# Mutating a minibinder against ATP synthase subunit delta

The target is ATP synthase subunit delta from Alphaproteobacteria.

Target sequence: MQKISKFKTASVYARAWLDAAKDKKIEDKAFEEAKLLKAAYNQDSALWNLLAAPGDDRKIQRKIIENLAKKTNLSSITAETLALIAENGKLKATGLILDEFIKLYYQDKGIVEVRVETAVELTAAQDKKLRSVLETKLKAPILLEYTVKPEVLGGLRVRFKSFLIDDTLESKLGRIGQLIKSGSQ

Starting binder sequence: MSTLEKFLIVAKNLKMISKDPDYYEEFKEKAREKYGVNPERYTKEAAVDFALDLIDENPNLSLEEFKEKLIEHYEEFKKKKKKKKKKK

A model of the two together, with the target as the first chain:
């Protein structure tokens, strides 16, 4: 129950944040800020967890976040989003909200997220070729995420995170691993 | 200092007070002095404000130098706490 509620919360706040940022035409700046906040969260989530303690006054949590956002020069839309998260007692969901905002940003820009599982790290030449093939076949900008998994049969597996509703997407890309390894026509 | 580094400094001070109840009480007293009422509700705000004030007061220090200043403040507190115990 609580786990499902956190995902619903993340979606609601992230959508509202992106919509507000787009209305003010600062979604690119908000995206960079979201990446910075996620990096800070990943290095040390103590701020968010410690401020979210049960029983703490939500108006005080909001005030703390507003002051922090001001002193760190966050955009007004990002600052207001964090302040609303604090006032509504949702600071523990901040990591998930950041993840969802970044995902929605990619979807809005038409960026296709692609996870590549490989037996070994790709060379720079292999990476460039994979990007070229994917961008050509998908006619969209590509964001590649690599995971090295020695157990991958055939040495390469491509998975997509940002699907359009089209169950043929994997079939369109089904032989990409062979094309990249062969280097042939 | 970058935005990322400022968040990390604030997080460090909050973590330090969360791990030592006596140091948490130090910031509860700072909250009493600064806000006047319900110091227990404002302790974390006082800790955040302390870290941010330190950044504002020292605009040219590096992240590592700020970490050192936070540690120095904590060590000074511990030294003062030991002196009070010897008197009692």
């Amino acid at each position: 129950m609580q786990k499902i509620s956190k995902f619903k919360t993340a979606s609601v706040y992230a959508r509202a944040w992106l919509d507000a940022a787009k209305d003010k035409k600062i979604e690119d700046k908000a995206f960079e800020e979201a990446k910075l906040l996620k990096a800070a969260y990943n290095q040390d989530s103590a701020l968010w967890n410690l401020l979210a303690a049960p029983g703490d006054d939500r108006k005080i949590q909001r005030k703390i976040i507003e002051n922090l956002a001001k002193k760190t020069n966050l955009s007004s839309i990002t600052a207001e989003t964090l302040a609303l998260i604090a006032e509504n007692g949702k600071l523990k969901a901040t990591g998930l909200i950041l993840d969802e905002f970044i995902k929605l940003y990619y979807q809005d820009k038409g960026i296709v997220e692609v996870r590549v599982e490989t037996a070994v790290e790709l060379t720079a030449a292999q990476d460039k070729k994979l990007r070229s093939v994917l961008e050509t076949k998908l006619k969209a900008p590509i964001l590649l995420e690599y995971t090295v998994k020695p157990e991958v049969l055939g040495g390469l597996r491509v998975r997509f995170k940002s699907f359009l509703i089209d169950d043929t997407l994997e079939s369109k890309l089904g032989r990409i691993g062979q094309l990249i390894k062969s280097g042939s026509q | 200092m970058s935005t990322l580094e400022k968040f990390l400094i604030v997080a460090k001070n909050l973590k330090m007070i969360s791990k030592d109840p006596d140091y948490y009480e130090e910031f509860k007293e700072k909250a009493r002095e600064k806000y006047g009422v319900n110091p227990e509700r404002y302790t974390k705000e006082a800790a955040v404000d302390f870290a941010l004030d330190l950044i504002d007061e020292n605009p040219n220090l590096s992240l590592e130098e700020f970490k050192e200043k936070l540690i120095e403040h904590y060590e000074e507190f511990k030294k003062k706490k030991k002196k009070k115990k010897k008197k009692k």

All structures and outcomes described here are computed predictions, not measurements.

## Leucine 4 to tryptophan, leucine 8 to asparagine

Variant Trp4/Asn8 is predicted to lower affinity sharply, so the starting design remains the running best. In the binder's first helix, Leu4 rests on target Ala39 and Ala40, and Leu8 on target Gln43. The variant cannot be placed reliably, leaving added bulk and lost hydrophobic surface as possible causes.

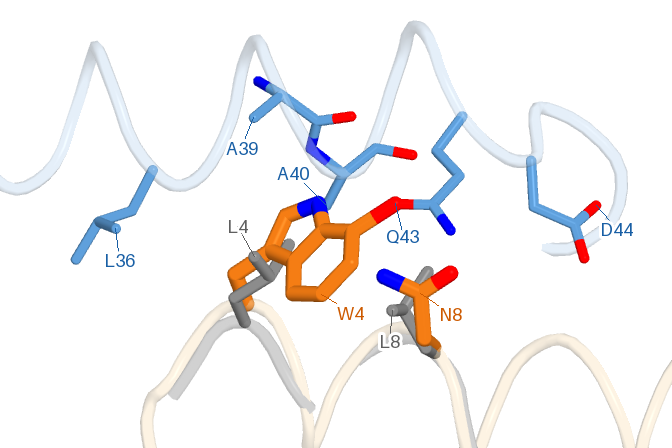
Leucine 4 to tryptophan and leucine 8 to asparagine near target Ala40 and Gln43, with old side chains gray, new ones orange and target residues blue. These views use one predicted model apiece and draw its polar contacts as dashes; the text counts only contacts that most of the models share.

## Alanine 46 to methionine, isoleucine 71 to glutamate

The predicted affinity of the Met46/Glu71 variant comes out ahead of the running best, and both mutations are kept. These binder positions, in helices 3 and 4, make no lasting target contact before or after. Binder Phe7 loses contact with target Leu47, but the contacts do not explain the gain.

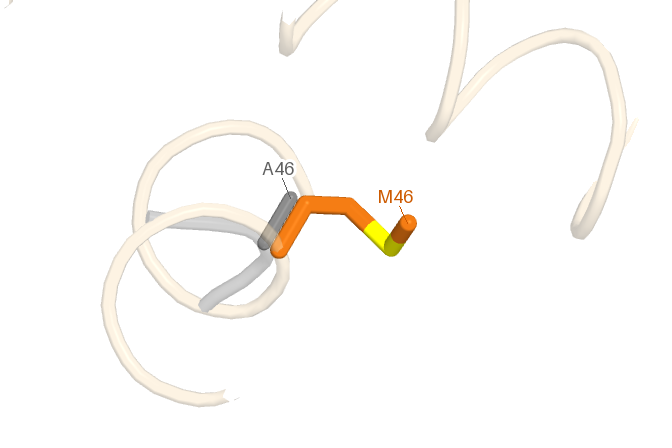
Alanine 46 to methionine, with no target residue close enough to draw.

## Lysine 6 to tyrosine, arginine 41 to asparagine

The Tyr6/Asn41 variant is expected to bind far worse and is dropped. Tyr6 lies against target Lys71 and Thr72 but lacks lysine's hydrogen bond to the Lys71 backbone. In binder helix 3, the short, neutral Asn41 gives up a salt bridge with target Asp57 and only grazes Ile60. Either loss could contribute.

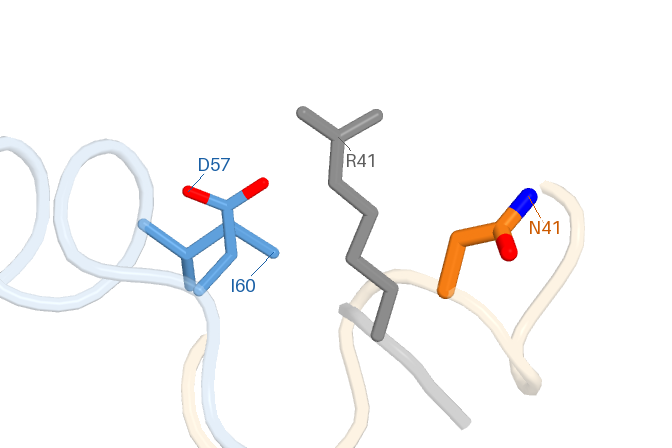
Arginine 41 to asparagine beside target Asp57 and Ile60.

## Leucine 8 to histidine, lysine 15 to tyrosine

Variant His8/Tyr15 is modelled as strongly affinity-lowering and is set aside. The mutations replace the leucine against target Gln43 and the lysine paired with target Asp44. Tyrosine cannot supply that positive charge, although without a dependable model of the complex the cause stays uncertain.

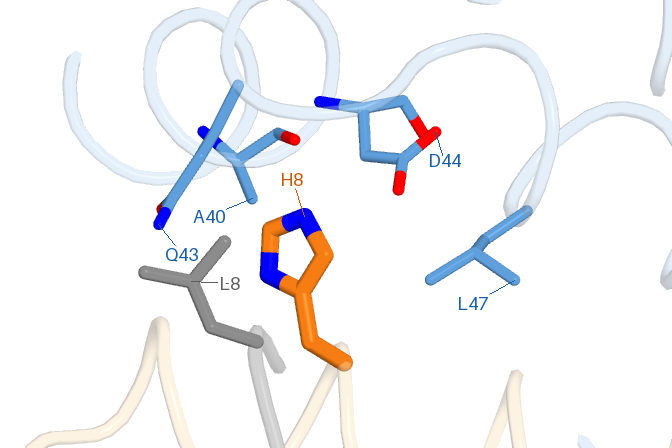
Leucine 8 to histidine near target Ala40, Gln43 and Asp44.

## Alanine 11 to serine, arginine 41 to lysine

Set against the running best, the Ser11/Lys41 variant comes out ahead in computed affinity, and both mutations carry forward. In binder helix 1, Ala11 simply touches target Leu47. Serine keeps that contact and adds hydrogen bonds to target Asp44 and the Leu47 backbone, suggesting that a small polar group suits this site. Binder Lys41 preserves the salt bridge with target Asp57 and may share the credit.

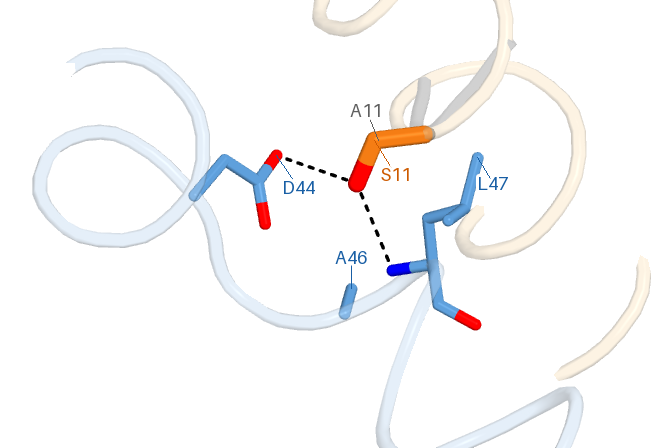
Alanine 11 to serine beside target Asp44, Ala46 and Leu47.

## Leucine 4 to lysine, leucine 63 to tyrosine, glutamate 72 to lysine, lysine 78 to arginine

This variant is predicted to bind better and becomes the running best. Lys4 covers target Ala39 and Ala40 as leucine does, presumably using its hydrocarbon stem. Of the mutated residues in binder helix 4, only Tyr63 reaches the target, brushing Gln43. Binder Thr3 gains contact with target Leu36, while binder Lys6 loses its hydrogen bond. No single change clearly explains the improvement.

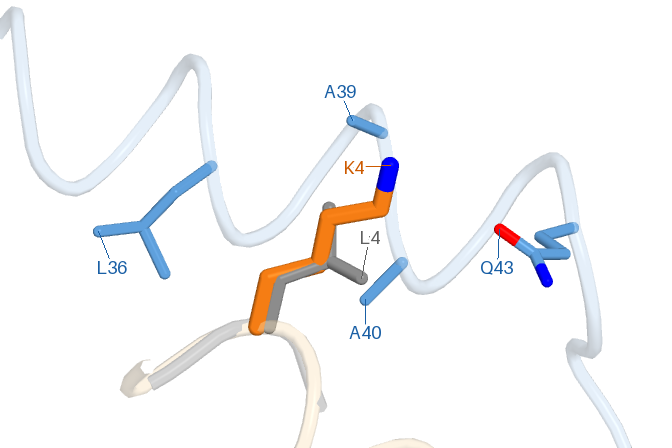
Leucine 4 to lysine near target Leu36, Ala39 and Ala40.

## Lysine 41 to arginine, valine 48 to leucine

Variant Arg41/Leu48 is computed to be strongly affinity-lowering and is discarded. Arg41 still pairs with target Asp57 but no longer rests on Ile60. Leu48 retains valine's contact with target Ile64, while binder Leu52 loses target Asn67. Since earlier running bests accommodate arginine, crowding by the larger leucine in helix 3 is plausible, though not isolated.

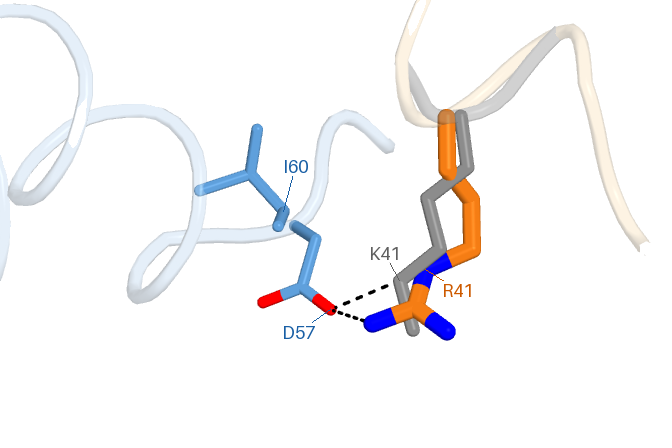
Lysine 41 to arginine beside target Asp57 and Ile60.

## Serine 11 to alanine, lysine 44 to isoleucine

The modelled affinity of the Ala11/Ile44 variant falls far behind the running best. Binder Lys44 lies across target Leu50 and Leu51, hydrogen-bonds to the Leu50 backbone and pairs with target Asp56. Isoleucine makes neither polar interaction and merely skims target Leu51 and Ile64. Binder Ala11 also gives up serine's hydrogen bonds, so both helices lose likely anchors.

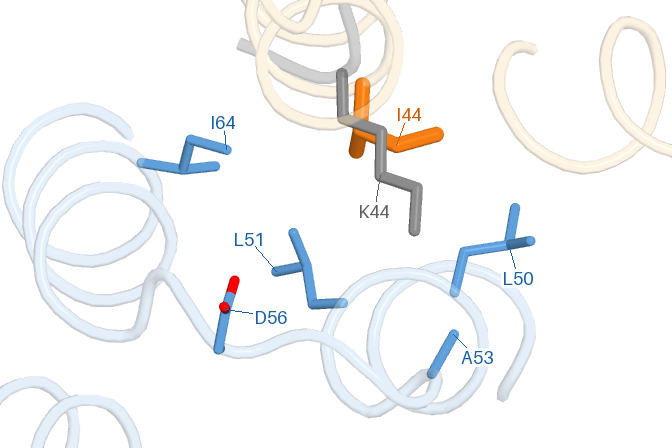
Lysine 44 to isoleucine near target Leu50, Leu51 and Asp56.

## Lysine 6 to glutamate, aspartate 56 to asparagine

The Glu6/Asn56 variant is expected to bind far worse and is not kept. In the running best, binder Lys6 touches target Thr72, and binder Asp56 forms a salt bridge with target Lys71. Reversing one charge and removing the other may disturb this region, but no trustworthy arrangement emerges to show how.

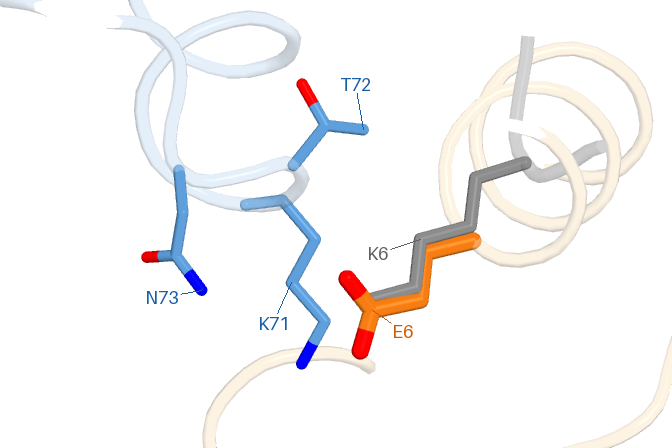
Lysine 6 to glutamate near target Lys71, Thr72 and Asn73.

## Leucine 8 to methionine, aspartate 53 to glutamate

Variant Met8/Glu53 is predicted to be affinity-lowering, and the running best stands. Met8 meets target Ala40 and Gln43 just as leucine does, while binder Glu53 loses aspartate's marginal contact with target Lys71. These small differences do not readily explain the decline.

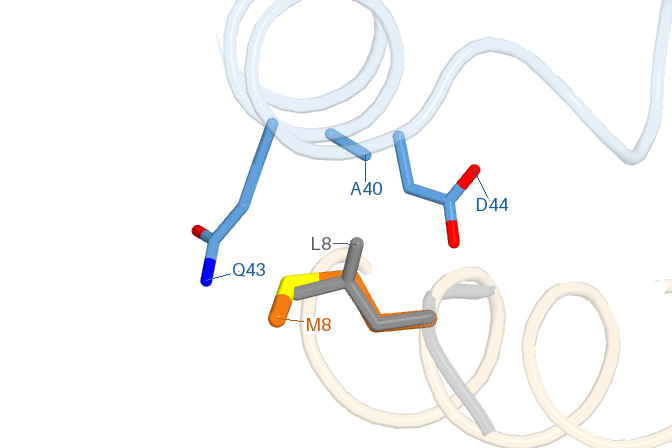
Leucine 8 to methionine beside target Ala40, Gln43 and Asp44.

## Lysine 4 to phenylalanine, lysine 15 to glutamate

The computed affinity of the Phe4/Glu15 variant comes out behind the running best. Phe4 keeps the contacts with target Ala39 and Ala40. Binder Glu15 still touches target Ala46, but puts a negative charge beside target Asp44, where lysine forms a salt bridge. Repulsion is the likelier explanation, though phenylalanine may contribute.

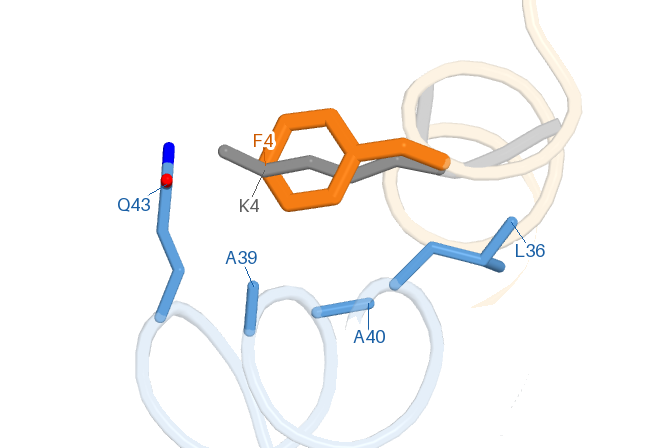
Lysine 4 to phenylalanine near target Ala39 and Ala40.

## Threonine 3 to histidine, lysine 15 to isoleucine

The His3/Ile15 variant binds far worse in the prediction and is dropped. It replaces the threonine that hydrogen-bonds to the backbone of target Thr72 and removes the charge facing target Asp44. Both interactions may help position binder helix 1, but the variant's own contacts cannot be assigned reliably.

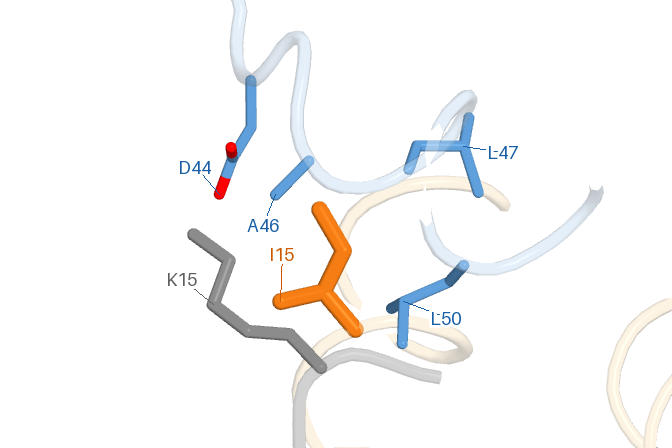
Lysine 15 to isoleucine near target Asp44, Ala46 and Leu47.

## Leucine 8 to tyrosine, serine 11 to asparagine

Variant Tyr8/Asn11 is modelled as sharply affinity-lowering and is set aside. Binder Leu8 and Ser11 sit a helical turn apart, facing the target stretch from Ala40 to Leu47. Enlarging both could crowd this patch and disrupt the hydrogen bonds that serine makes, although no settled binding geometry supports that inference.

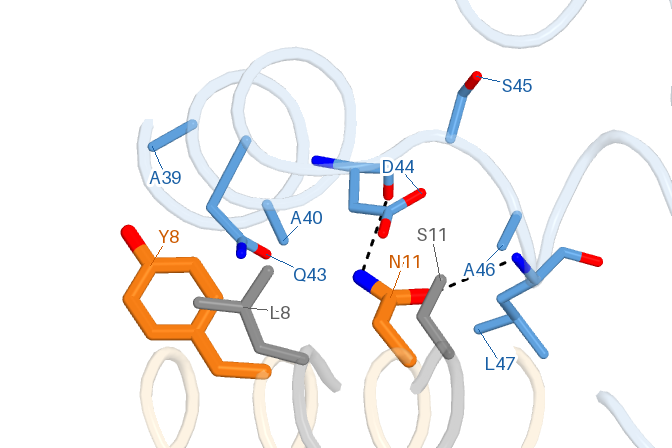
Leucine 8 to tyrosine and serine 11 to asparagine near target Gln43, Asp44 and Leu47.

## Threonine 3 to leucine, phenylalanine 7 to histidine, leucine 14 to isoleucine, lysine 41 to valine

This variant's predicted affinity trails the running best by a wide margin. Binder Phe7 occupies a largely hydrophobic pocket of target Leu37, Leu47, Trp48, Leu68, Thr72 and Leu74; the smaller, more polar histidine loses Leu47 and Leu74. Binder Leu3 trades a hydrogen bond for extra packing, Ile14 shifts from target Leu51 to Leu50, and binder Val41 forfeits the salt bridge with target Asp57. Their effects cannot be separated.

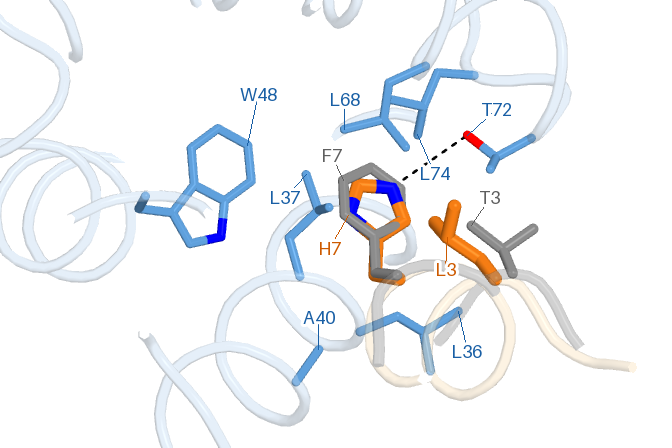
Phenylalanine 7 to histidine and threonine 3 to leucine near target Leu36, Trp48 and Thr72.

## Lysine 4 to arginine, phenylalanine 7 to asparagine, tyrosine 42 to glutamine, glutamate 45 to aspartate

This variant is expected to bind far worse and is discarded. Arg4 conserves charge, but the binder loses the ring in the hydrophobic pocket and the ring against target Ile60. Its acidic partner for target Lys63 also shortens. Lost hydrophobic packing is a reasonable suspect, though the complex is too uncertain to interpret.

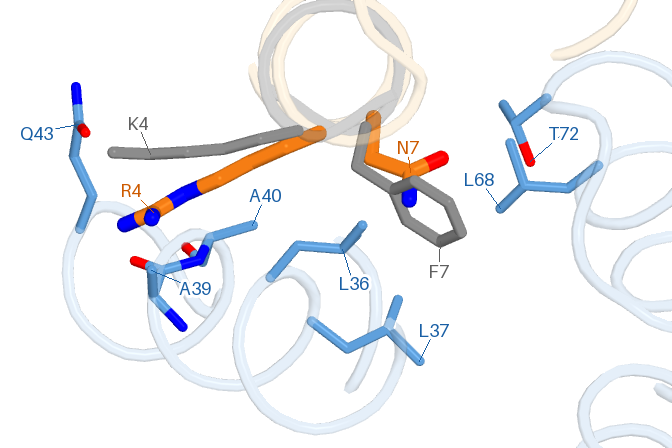
Phenylalanine 7 to asparagine and lysine 4 to arginine, laid onto the earlier design's pose near target Leu37, Ala40 and Leu68.

## Phenylalanine 7 to tryptophan, glutamate 45 to tyrosine

Variant Trp7/Tyr45 is computed to be roughly affinity-preserving and does not replace the running best. Trp7 keeps phenylalanine's contacts, reaches target Ala69 and Leu82, and hydrogen-bonds to target Thr72. Binder Tyr45 stays against target Lys63 and Ile64 but loses the salt bridge to Lys63. A gain may offset a loss, or both mutations may be nearly neutral.

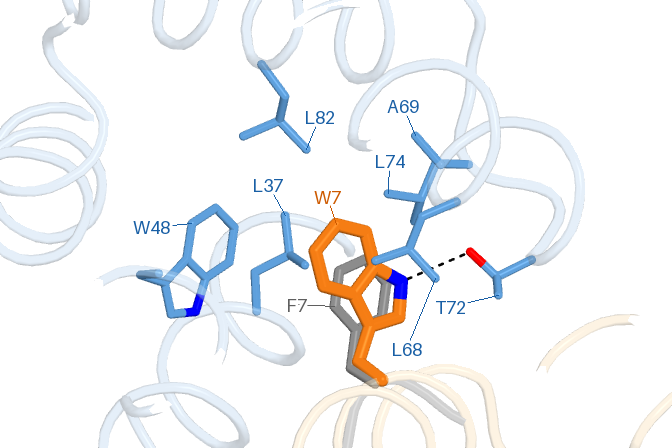
Phenylalanine 7 to tryptophan among target Trp48, Ala69, Thr72 and Leu82.

## Leucine 8 to phenylalanine, lysine 41 to aspartate

In modelled affinity, the Phe8/Asp41 variant comes out behind the running best. Phe8 adds contact with target Asp44, while binder Asp41 cannot pair with target Asp57. Binder Ser11 also loses its hydrogen bond to target Leu47, and binder Leu14 and Ser18 lose packing. Both the charge reversal and a displaced helix 1 may matter.

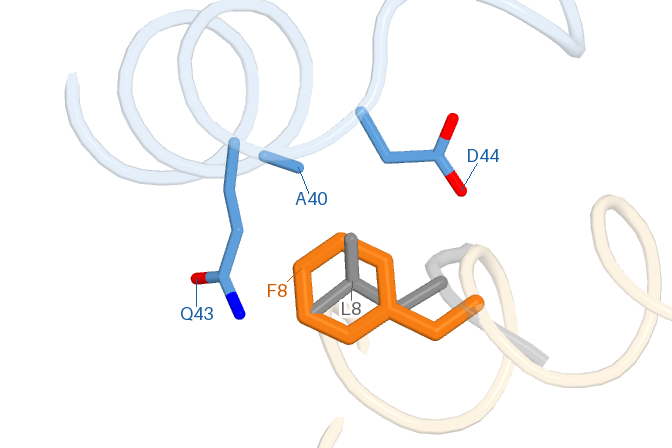
Leucine 8 to phenylalanine beside target Ala40, Gln43 and Asp44.

## Serine 11 to alanine, leucine 52 to phenylalanine

The Ala11/Phe52 variant is predicted to bind worse and is not kept. Ala11 touches target Leu47 without serine's hydrogen bonds. In binder helix 3, Phe52 holds target Leu68 and Lys71 but exchanges Asn67 for Thr72. New hydrogen bonds from binder Lys4 and Lys6 apparently fail to compensate.

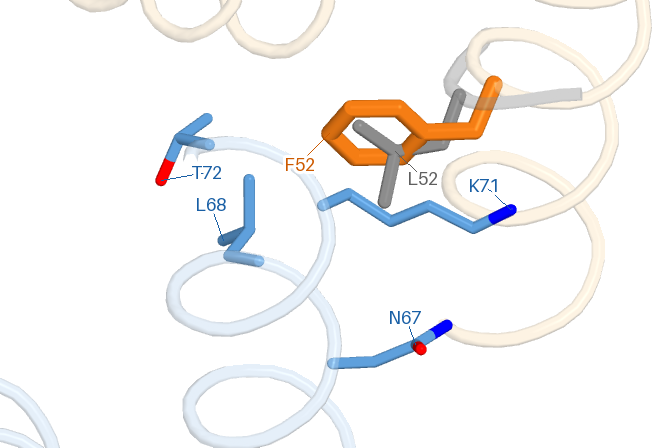
Leucine 52 to phenylalanine near target Asn67, Leu68, Lys71 and Thr72.

## The final design and the target's preferences

The overall best carries Lys4, Ser11, Lys41, Met46, Tyr63, Glu71, Lys72 and Arg78. It is predicted to bind far better than the start, with a well-defined modelled interface.

Final sequence: MSTKEKFLIVSKNLKMISKDPDYYEEFKEKAREKYGVNPEKYTKEMAVDFALDLIDENPNLSYEEFKEKLEKHYEEFRKKKKKKKKKK

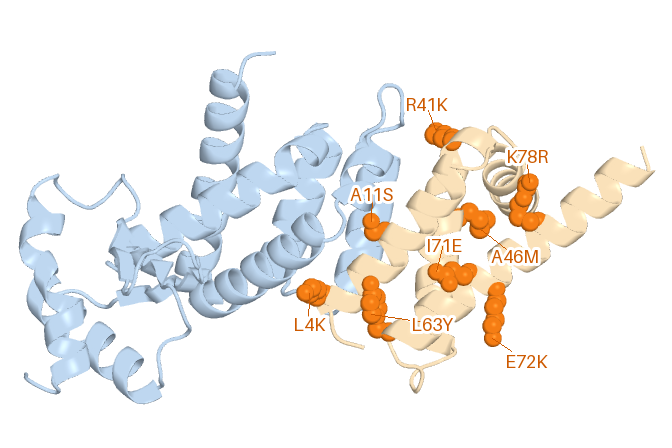
The final complex, with the target pale blue, the binder pale orange and side chains that differ from the start as orange spheres.

On binder helix 1, the predictions favor a large aromatic residue at position 7 for the hydrophobic pocket, leucine at 8 and 14, and threonine at 3 to meet the target backbone. Around target Asp44, they favor a small hydrogen-bonding serine at binder position 11 and a positive charge at 15.

On binder helix 3, they favor complementary charges around the packing residues Tyr42, Val48 and Leu52. Binder Lys41 and Lys44 pair with target Asp57 and Asp56, while binder Glu45 and Asp56 pair with target Lys63 and Lys71. Binder Glu45 appears replaceable, at least alongside Trp7.

The predictions argue against smaller polar residues at binder position 7, replacing Leu8, and removing the positive charge at 15, 41 or 44. Because every variant combines mutations, these preferences remain inferences about individual positions.